Mutating a minibinder against a four helix bundle protein

The target is a four helix bundle protein from Candidatus Magasanikbacteria.

Target sequence: MQDYHNLKLWKESLEFVKLVYRLVKMFPADEMYGLTSQLRRAAVSVMANVVEGRGKKTDKDFLKFLYISNGSLNECQCYFELAKELDYISEKQFDFIYKKSKEVGFLLYKLINSLSLQGQ

Starting binder: MSEKDLDFEELMKLLREAGGDPKKMKKLFSGDKFEEIYKLFGNDEELFIEFLKDVFPVLEKIAKQ

Computed backbone of the complex, before any changes:
Amino acid sequence: MQDYHNLKLWKESLEFVKLVYRLVKMFPADEMYGLTSQLRRAAVSVMANVVEGRGKKTDKDFLKFLYISNGSLNECQCYFELAKELDYISEKQFDFIYKKSKEVGFLLYKLINSLSLQGQ
Amino acid sequence: MSEKDLDFEELMKLLREAGGDPKKMKKLFSGDKFEEIYKLFGNDEELFIEFLKDVFPVLEKIAKQ
Repeated sequence: MQDYHNLKLWKESLEFVKLVYRLVKMFPADEMYGLTSQLRRAAVSVMANVVEGRGKKTDKDFLKFLYISNGSLNECQCYFELAKELDYISEKQFDFIYKKSKEVGFLLYKLINSLSLQGQ
Repeated sequence: MSEKDLDFEELMKLLREAGGDPKKMKKLFSGDKFEEIYKLFGNDEELFIEFLKDVFPVLEKIAKQ
């Protein structure tokens, strides 16, 4: 169960990163070192913390990284809302990427809950 | 389904060992396990390089935690 969710979470987080990198190509060039850079870094952090946490020996350590991943995901969602408010992306583009972020969030939630179980 | 495509821990270890060195990162791209990630980026080398450049500082930040 955990290996299946861990594998799916890894693949979905990597797909999410790809989608973010394609999305920010629509941002104005003067955001290159601003919102574009921050959003790319936050998206990579979602994926990287899942991968690093998977390598830890204890579920407690793994959970710590998953919480950091979830925080980075929330950061991405804030940047998506800002990008929409600044008219960098359309409402359809926002709805699409936001839905993808929630799919990753659901997988994070499921894995966190699974690791929190104590065998009862 | 092949489990060799799922060696994520080795990927992250190799990226960390490359230390942002473009020559070492370019060698990582020639392995079978990285080809799937490269295909995810539409075989767009520039986009993939940008991704790798962003991954390294995130890994450094994680290592300090």

The structures and binding effects described here, however plausible, are computed predictions and have not been measured.

The first mutant carries E3V, at a binder loop residue with no lasting target contact. The mutation is predicted to have no appreciable effect on binding. The valine also stays free of the target, which probably explains why. The starting binder remains the parent, the best design so far, from which each mutant is made.

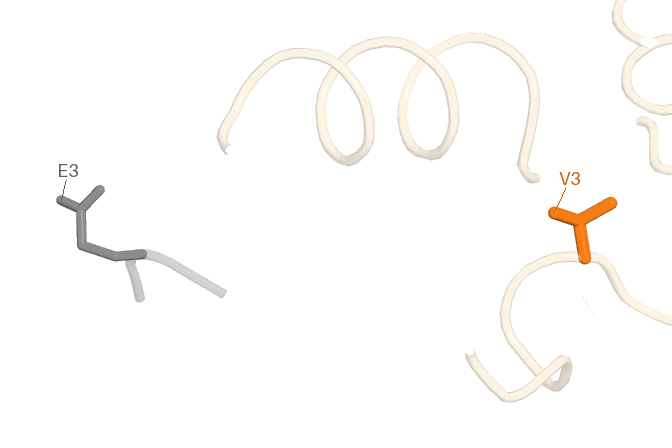
E3V is shown with the old binder laid onto the new pose, the old side chain gray and the new one orange; target residues, otherwise blue, are too distant to appear. Throughout, dashed lines are the polar contacts of just the one model drawn; the text goes by what most predictions agree on, which may be fewer bonds.

F41K, V58I and L59M replace binder residues that rest, respectively, on target K18, on target V44 and S45, and on target E52. Placed in the parent, they seem unfavorable to predicted binding. The complex cannot be modelled reliably. A lysine beside target K18 might be repelled, but no single mutation can be blamed.

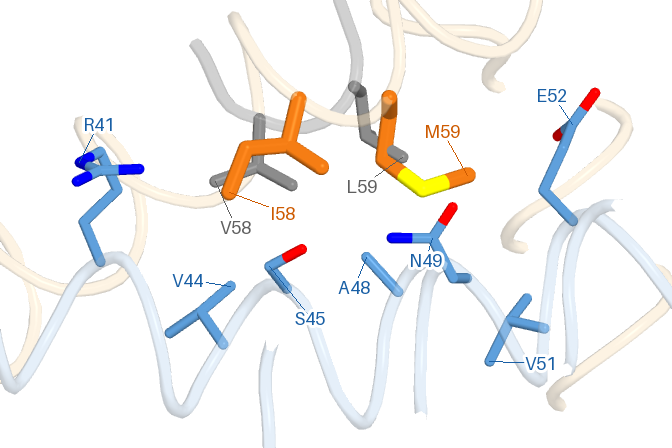
V58I and L59M are shown with target R41, V44, S45, A48, N49, V51 and E52.

M12E changes a methionine lying against target A48 and V51, and L40W a leucine touching target L14. Within the binding region, the pair is computed to disfavor binding. No dependable binding mode emerges. Burying a carboxylate against nonpolar side chains may be costly, or the tryptophan may be too large.

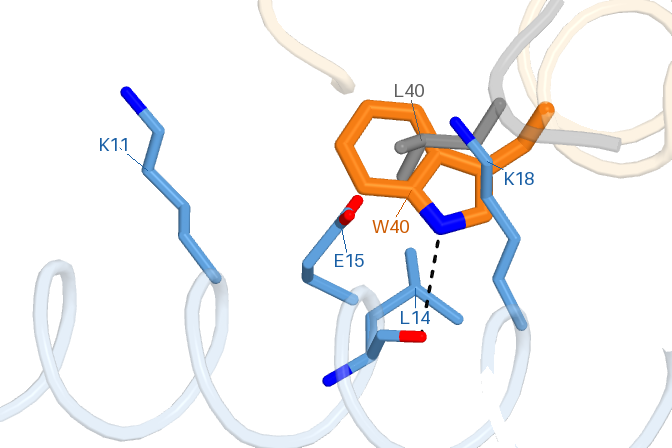
L40W is shown with target K11, L14, E15 and K18.

In the next mutant, L6W alters a residue that grazes target K11, I37L one that touches target L14, and D54W one that hydrogen bonds to target Y21 and pairs with target R40. With these mutations, predicted binding weakens. The new contacts are uncertain, though losing the aspartate's polar interactions is a plausible contributor.

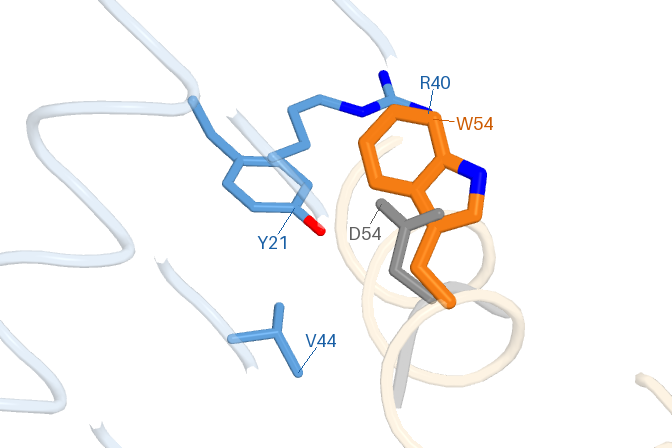
D54W, laid onto the parent's pose, is shown with target Y21, R40 and V44.

F51S replaces a ring on binder helix 4 that nestles among target L14, V17, Y21, V44 and M47. After this mutation, modelled binding deteriorates. The binder's placement becomes uncertain, probably because serine is too small and polar to cover this hydrophobic patch.

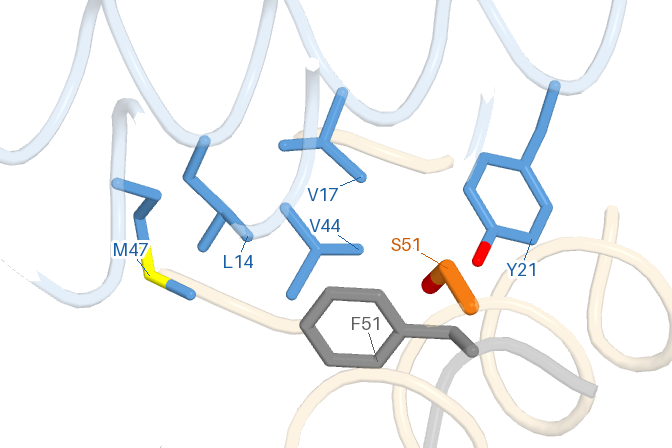
F51S is shown with target L14, V17, Y21, V44 and M47.

F41Q and L59M change the side chains that meet target K18 and E52, respectively. The prediction flags this mutant as probably looser than the parent. It yields no trustworthy contacts. Glutamine may be a poor substitute for a nonpolar ring, but its effect cannot be separated from the methionine's.

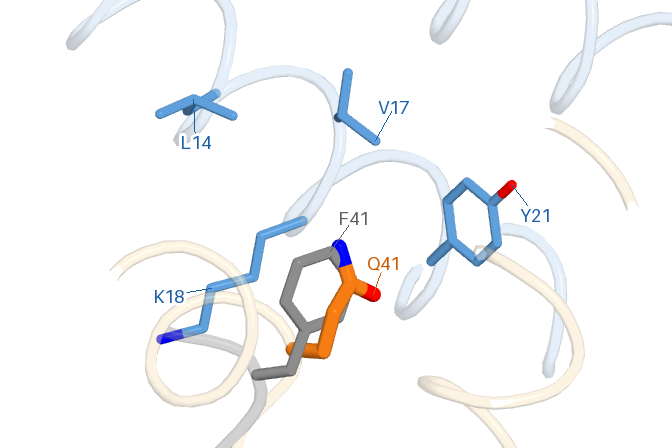
F41Q is shown with target L14, V17, K18 and Y21.

P22I alters a residue of binder helix 2 with no regular target partner, and L40F the helix 3 leucine on target L14. Together they are predicted to improve binding, and this mutant becomes the parent. Binder F40 spans target L14, E15 and K18, with a backbone hydrogen bond to that lysine. Binder D54 and P57 now engage target R41, binder F8 replaces F51 against target L14, and binder F41 leaves target K18. The ring's broader reach is a likely cause, although P22I may contribute.

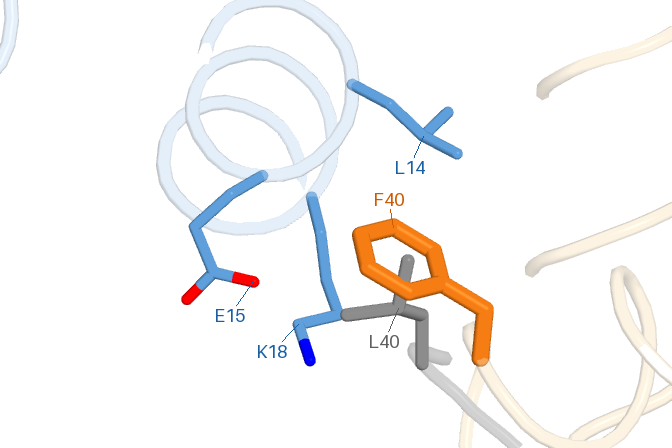
L40F is shown with target L14, E15 and K18.

I62R replaces an isoleucine on binder helix 4 that sits against target A48, N49, E52 and F65. In the parent, it seems strongly unfavorable to predicted binding. No reliable arrangement is found. Despite the nearby glutamate, the site probably needs nonpolar packing that a charged guanidinium cannot supply.

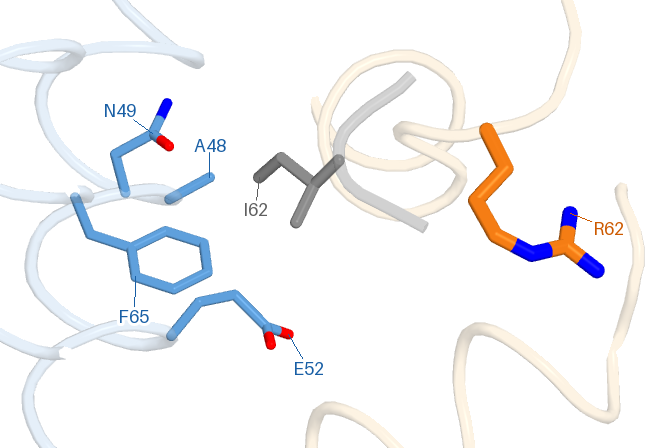
I62R, laid onto the parent's pose, is shown with target A48, N49, E52 and F65.

F41Y adds a hydroxyl to a ring on binder helix 3 that has no persistent target contact in this parent. The mutation is computed to disfavor binding. The resulting complex is too uncertain for contacts to explain the loss.

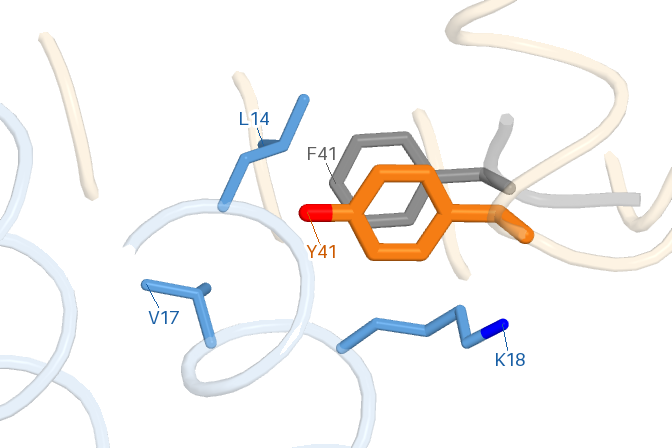
F41Y is shown with target L14, V17 and K18.

E36S removes a charge from binder helix 3, at a position with no stable hold on the target. With E36S, predicted binding holds steady, and the parent is kept. Serine finds no partner either, suggesting that this side chain matters little to recognition.

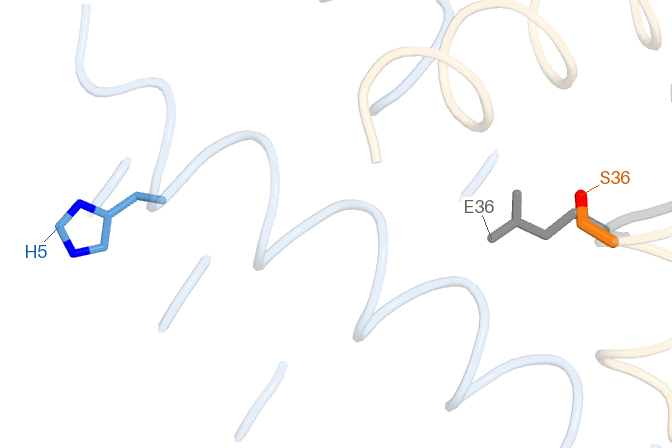
E36S is shown with target H5.

P57A replaces a proline in binder helix 4 that leans on target R41. After this mutation, modelled binding improves greatly, and the mutant becomes the parent. Alanine keeps the same partner. Elsewhere, binder D5 replaces L6 against target W10, binder F41 reaches target Y21, and binder F8 leaves target L14. Proline lacks the amide hydrogen needed for helical hydrogen bonding, so alanine probably steadies the helix that carries much of the interface.

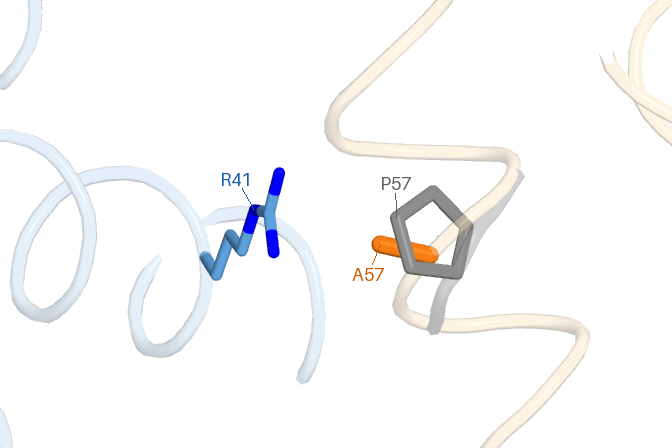
P57A is shown with target R41.

K4E reverses the charge of a binder loop residue on target W10, while F41Y modifies the ring now on target Y21. The pair is flagged as probably looser than the parent in the prediction. Binder E4 shifts to target K11, Y41 stays on target Y21, and binder D5 loses target W10. Reduced coverage of that tryptophan may contribute.

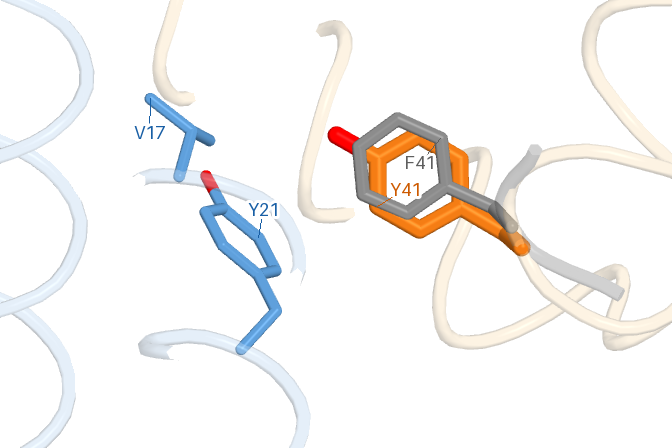
F41Y, from the double mutant, is shown with target V17 and Y21.

F41Y is next made alone, at the same ring against target Y21. It is predicted to weaken binding. The tyrosine keeps that contact and binder M12 gains target A48, but binder F40 loses target L14 and E15, and binder D5 loses target W10. The hydroxyl thus appears able to unsettle the packing without K4E.

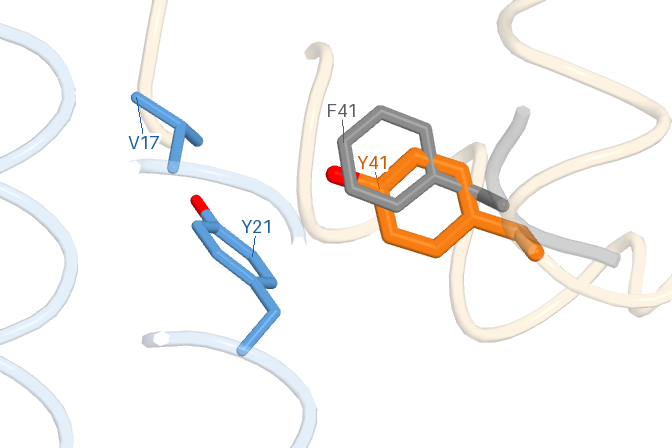
F41Y alone is shown with target V17 and Y21.

E3V and F29A change binder loop and helix 2 residues that lack lasting target contacts, and I62M changes the isoleucine on target A48, N49 and E52. The combination seems favorable to predicted binding, and all three pass into the parent. Binder V3 now touches target L14 and forms a backbone hydrogen bond to target W10, while M62 keeps the isoleucine's partners. Binder F8 and M12 gain target A48, although binder F40 and F51 release target E15 and V17, respectively. Flexible, uncharged methionine may fit where arginine does not. Credit cannot be assigned, however, and E3V alone is neutral in the starting binder.

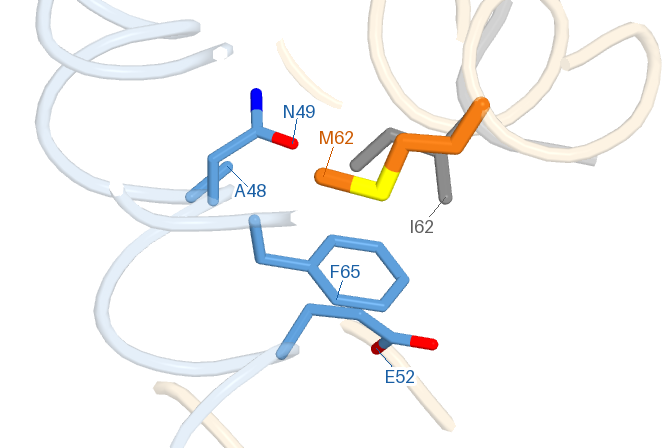
I62M is shown with target A48, N49, E52 and F65.

L14N alters the binder's own L14, a helix 1 residue without a regular target partner, and F41Y the ring on target Y21. These mutations are computed to disfavor binding. Binder N14 stays unengaged and Y41 moves to target K18, while binder F40 and F51 regain target E15 and V17. The ring's shift may be costly, as may asparagine's low helix propensity.

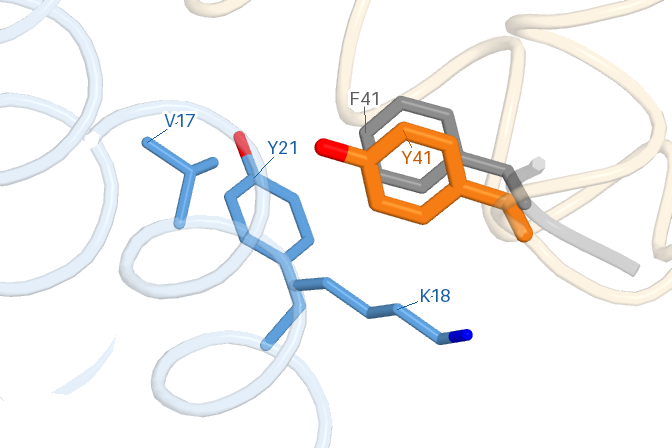
F41Y is shown with target V17, K18 and Y21.

G19K and I49L change binder loop and helix 4 positions with no settled target contact, and F41Y changes the neighbor of target Y21. With these three, predicted binding weakens. Binder K19 and L49 remain unengaged, and Y41 trades target Y21 for target K18. The tyrosine is the natural suspect, though it is not isolated here.

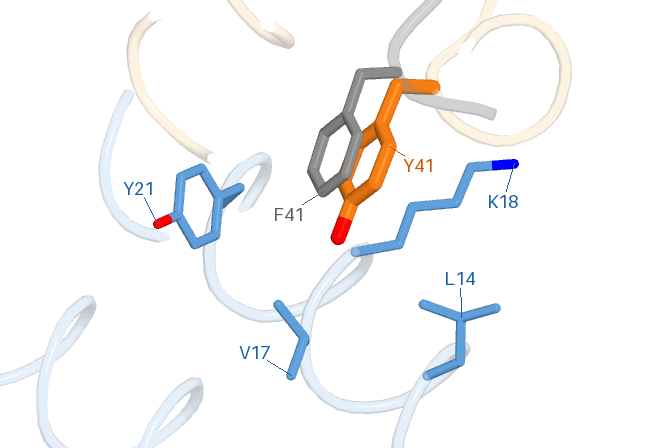
F41Y, from the triple mutant, is shown with target L14, V17, K18 and Y21.

F51Y modifies the ring on target Y21, V44 and M47, A57V the alanine on target R41, and Q65N the binder's unengaged terminal residue. After these mutations, modelled binding deteriorates sharply. Binder Y51 keeps its partners and adds target V17, V57 stays on target R41, and N65 remains free. Binder M62 gains target F65, and binder M12 loses target A48. These small shifts hardly explain the loss. A buried hydroxyl or a beta-branched residue within the helix could be responsible.

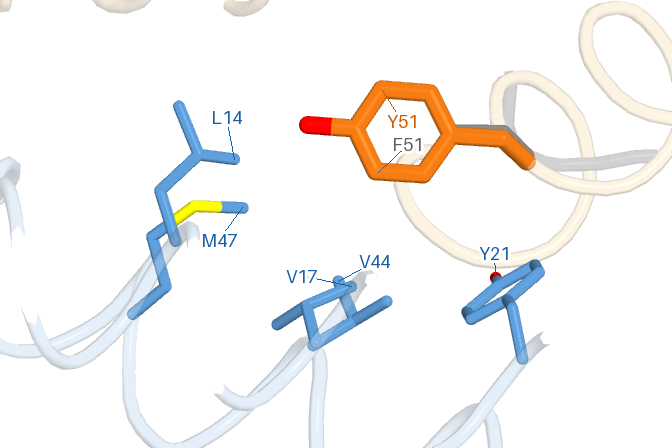
F51Y is shown with target L14, V17, Y21, V44 and M47.

F41Y is then made singly in this parent, where the phenylalanine rests on target Y21. The prediction marks it as probably looser than the parent. The tyrosine lies against target V17 and K18 instead. Since its contacts vary between backgrounds while the loss recurs, the position may simply tolerate polar groups poorly, which also fits the lysine and glutamine mutants.

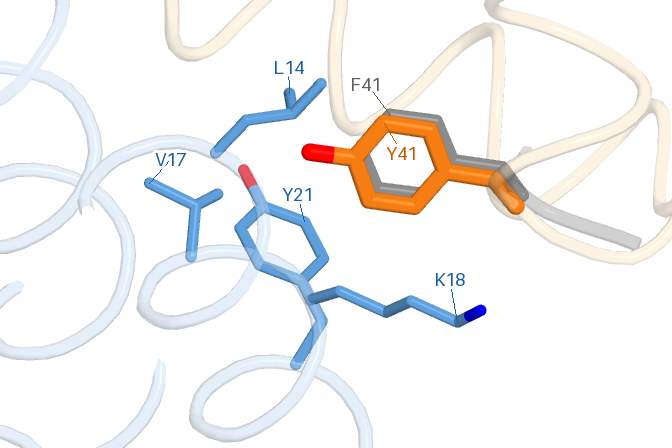
F41Y alone is shown with target L14, V17, K18 and Y21.

The best design overall carries E3V, P22I, F29A, L40F, P57A and I62M. It is predicted to bind far better than the starting binder, and its interface is modelled with confidence.

Final binder: MSVKDLDFEELMKLLREAGGDIKKMKKLASGDKFEEIYKFFGNDEELFIEFLKDVFAVLEKMAKQ

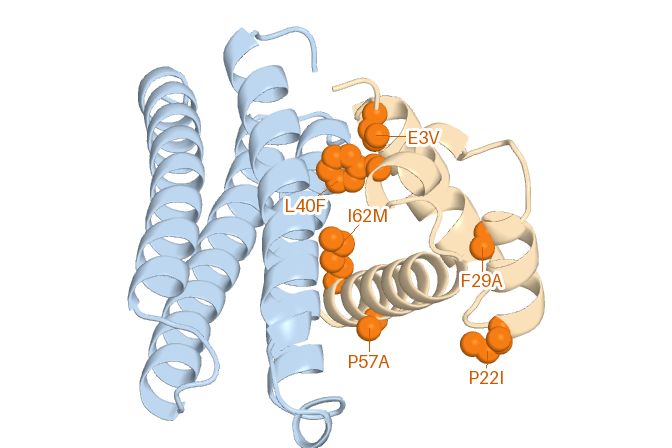
The whole final complex is shown with the target pale blue, the binder pale orange and the side chains that differ from the start as orange spheres.

Against this target, the predictions favor a hydrophobic center edged with complementary charges. Binder helix 4 supplies much of it: F51 covers target Y21, V44 and M47, V55 and V58 meet target V44, and a nonpolar methionine or isoleucine at 62 lies on target A48, N49 and E52. Alanine in place of proline at binder position 57 gives the clearest single gain. Phenylalanines are favored at binder positions 40, over target L14 and K18, and 41, beside target Y21, while binder F8 and M12 together cover target W10, A48 and V51.

Around this center, the modelled complex pairs binder E50 with target R40, binder D54 with target R40 and R41, binder D5 with target R54, and binder R16 with target E52, although none of these salt bridges is tested alone. The predictions argue against serine at binder position 51, arginine at 62 and even the added hydroxyl of tyrosine at 41. Less certainly, because the evidence comes from combined mutations, they discourage a charge at 12, tryptophan at 40 or 54, tyrosine at 51 and valine at 57.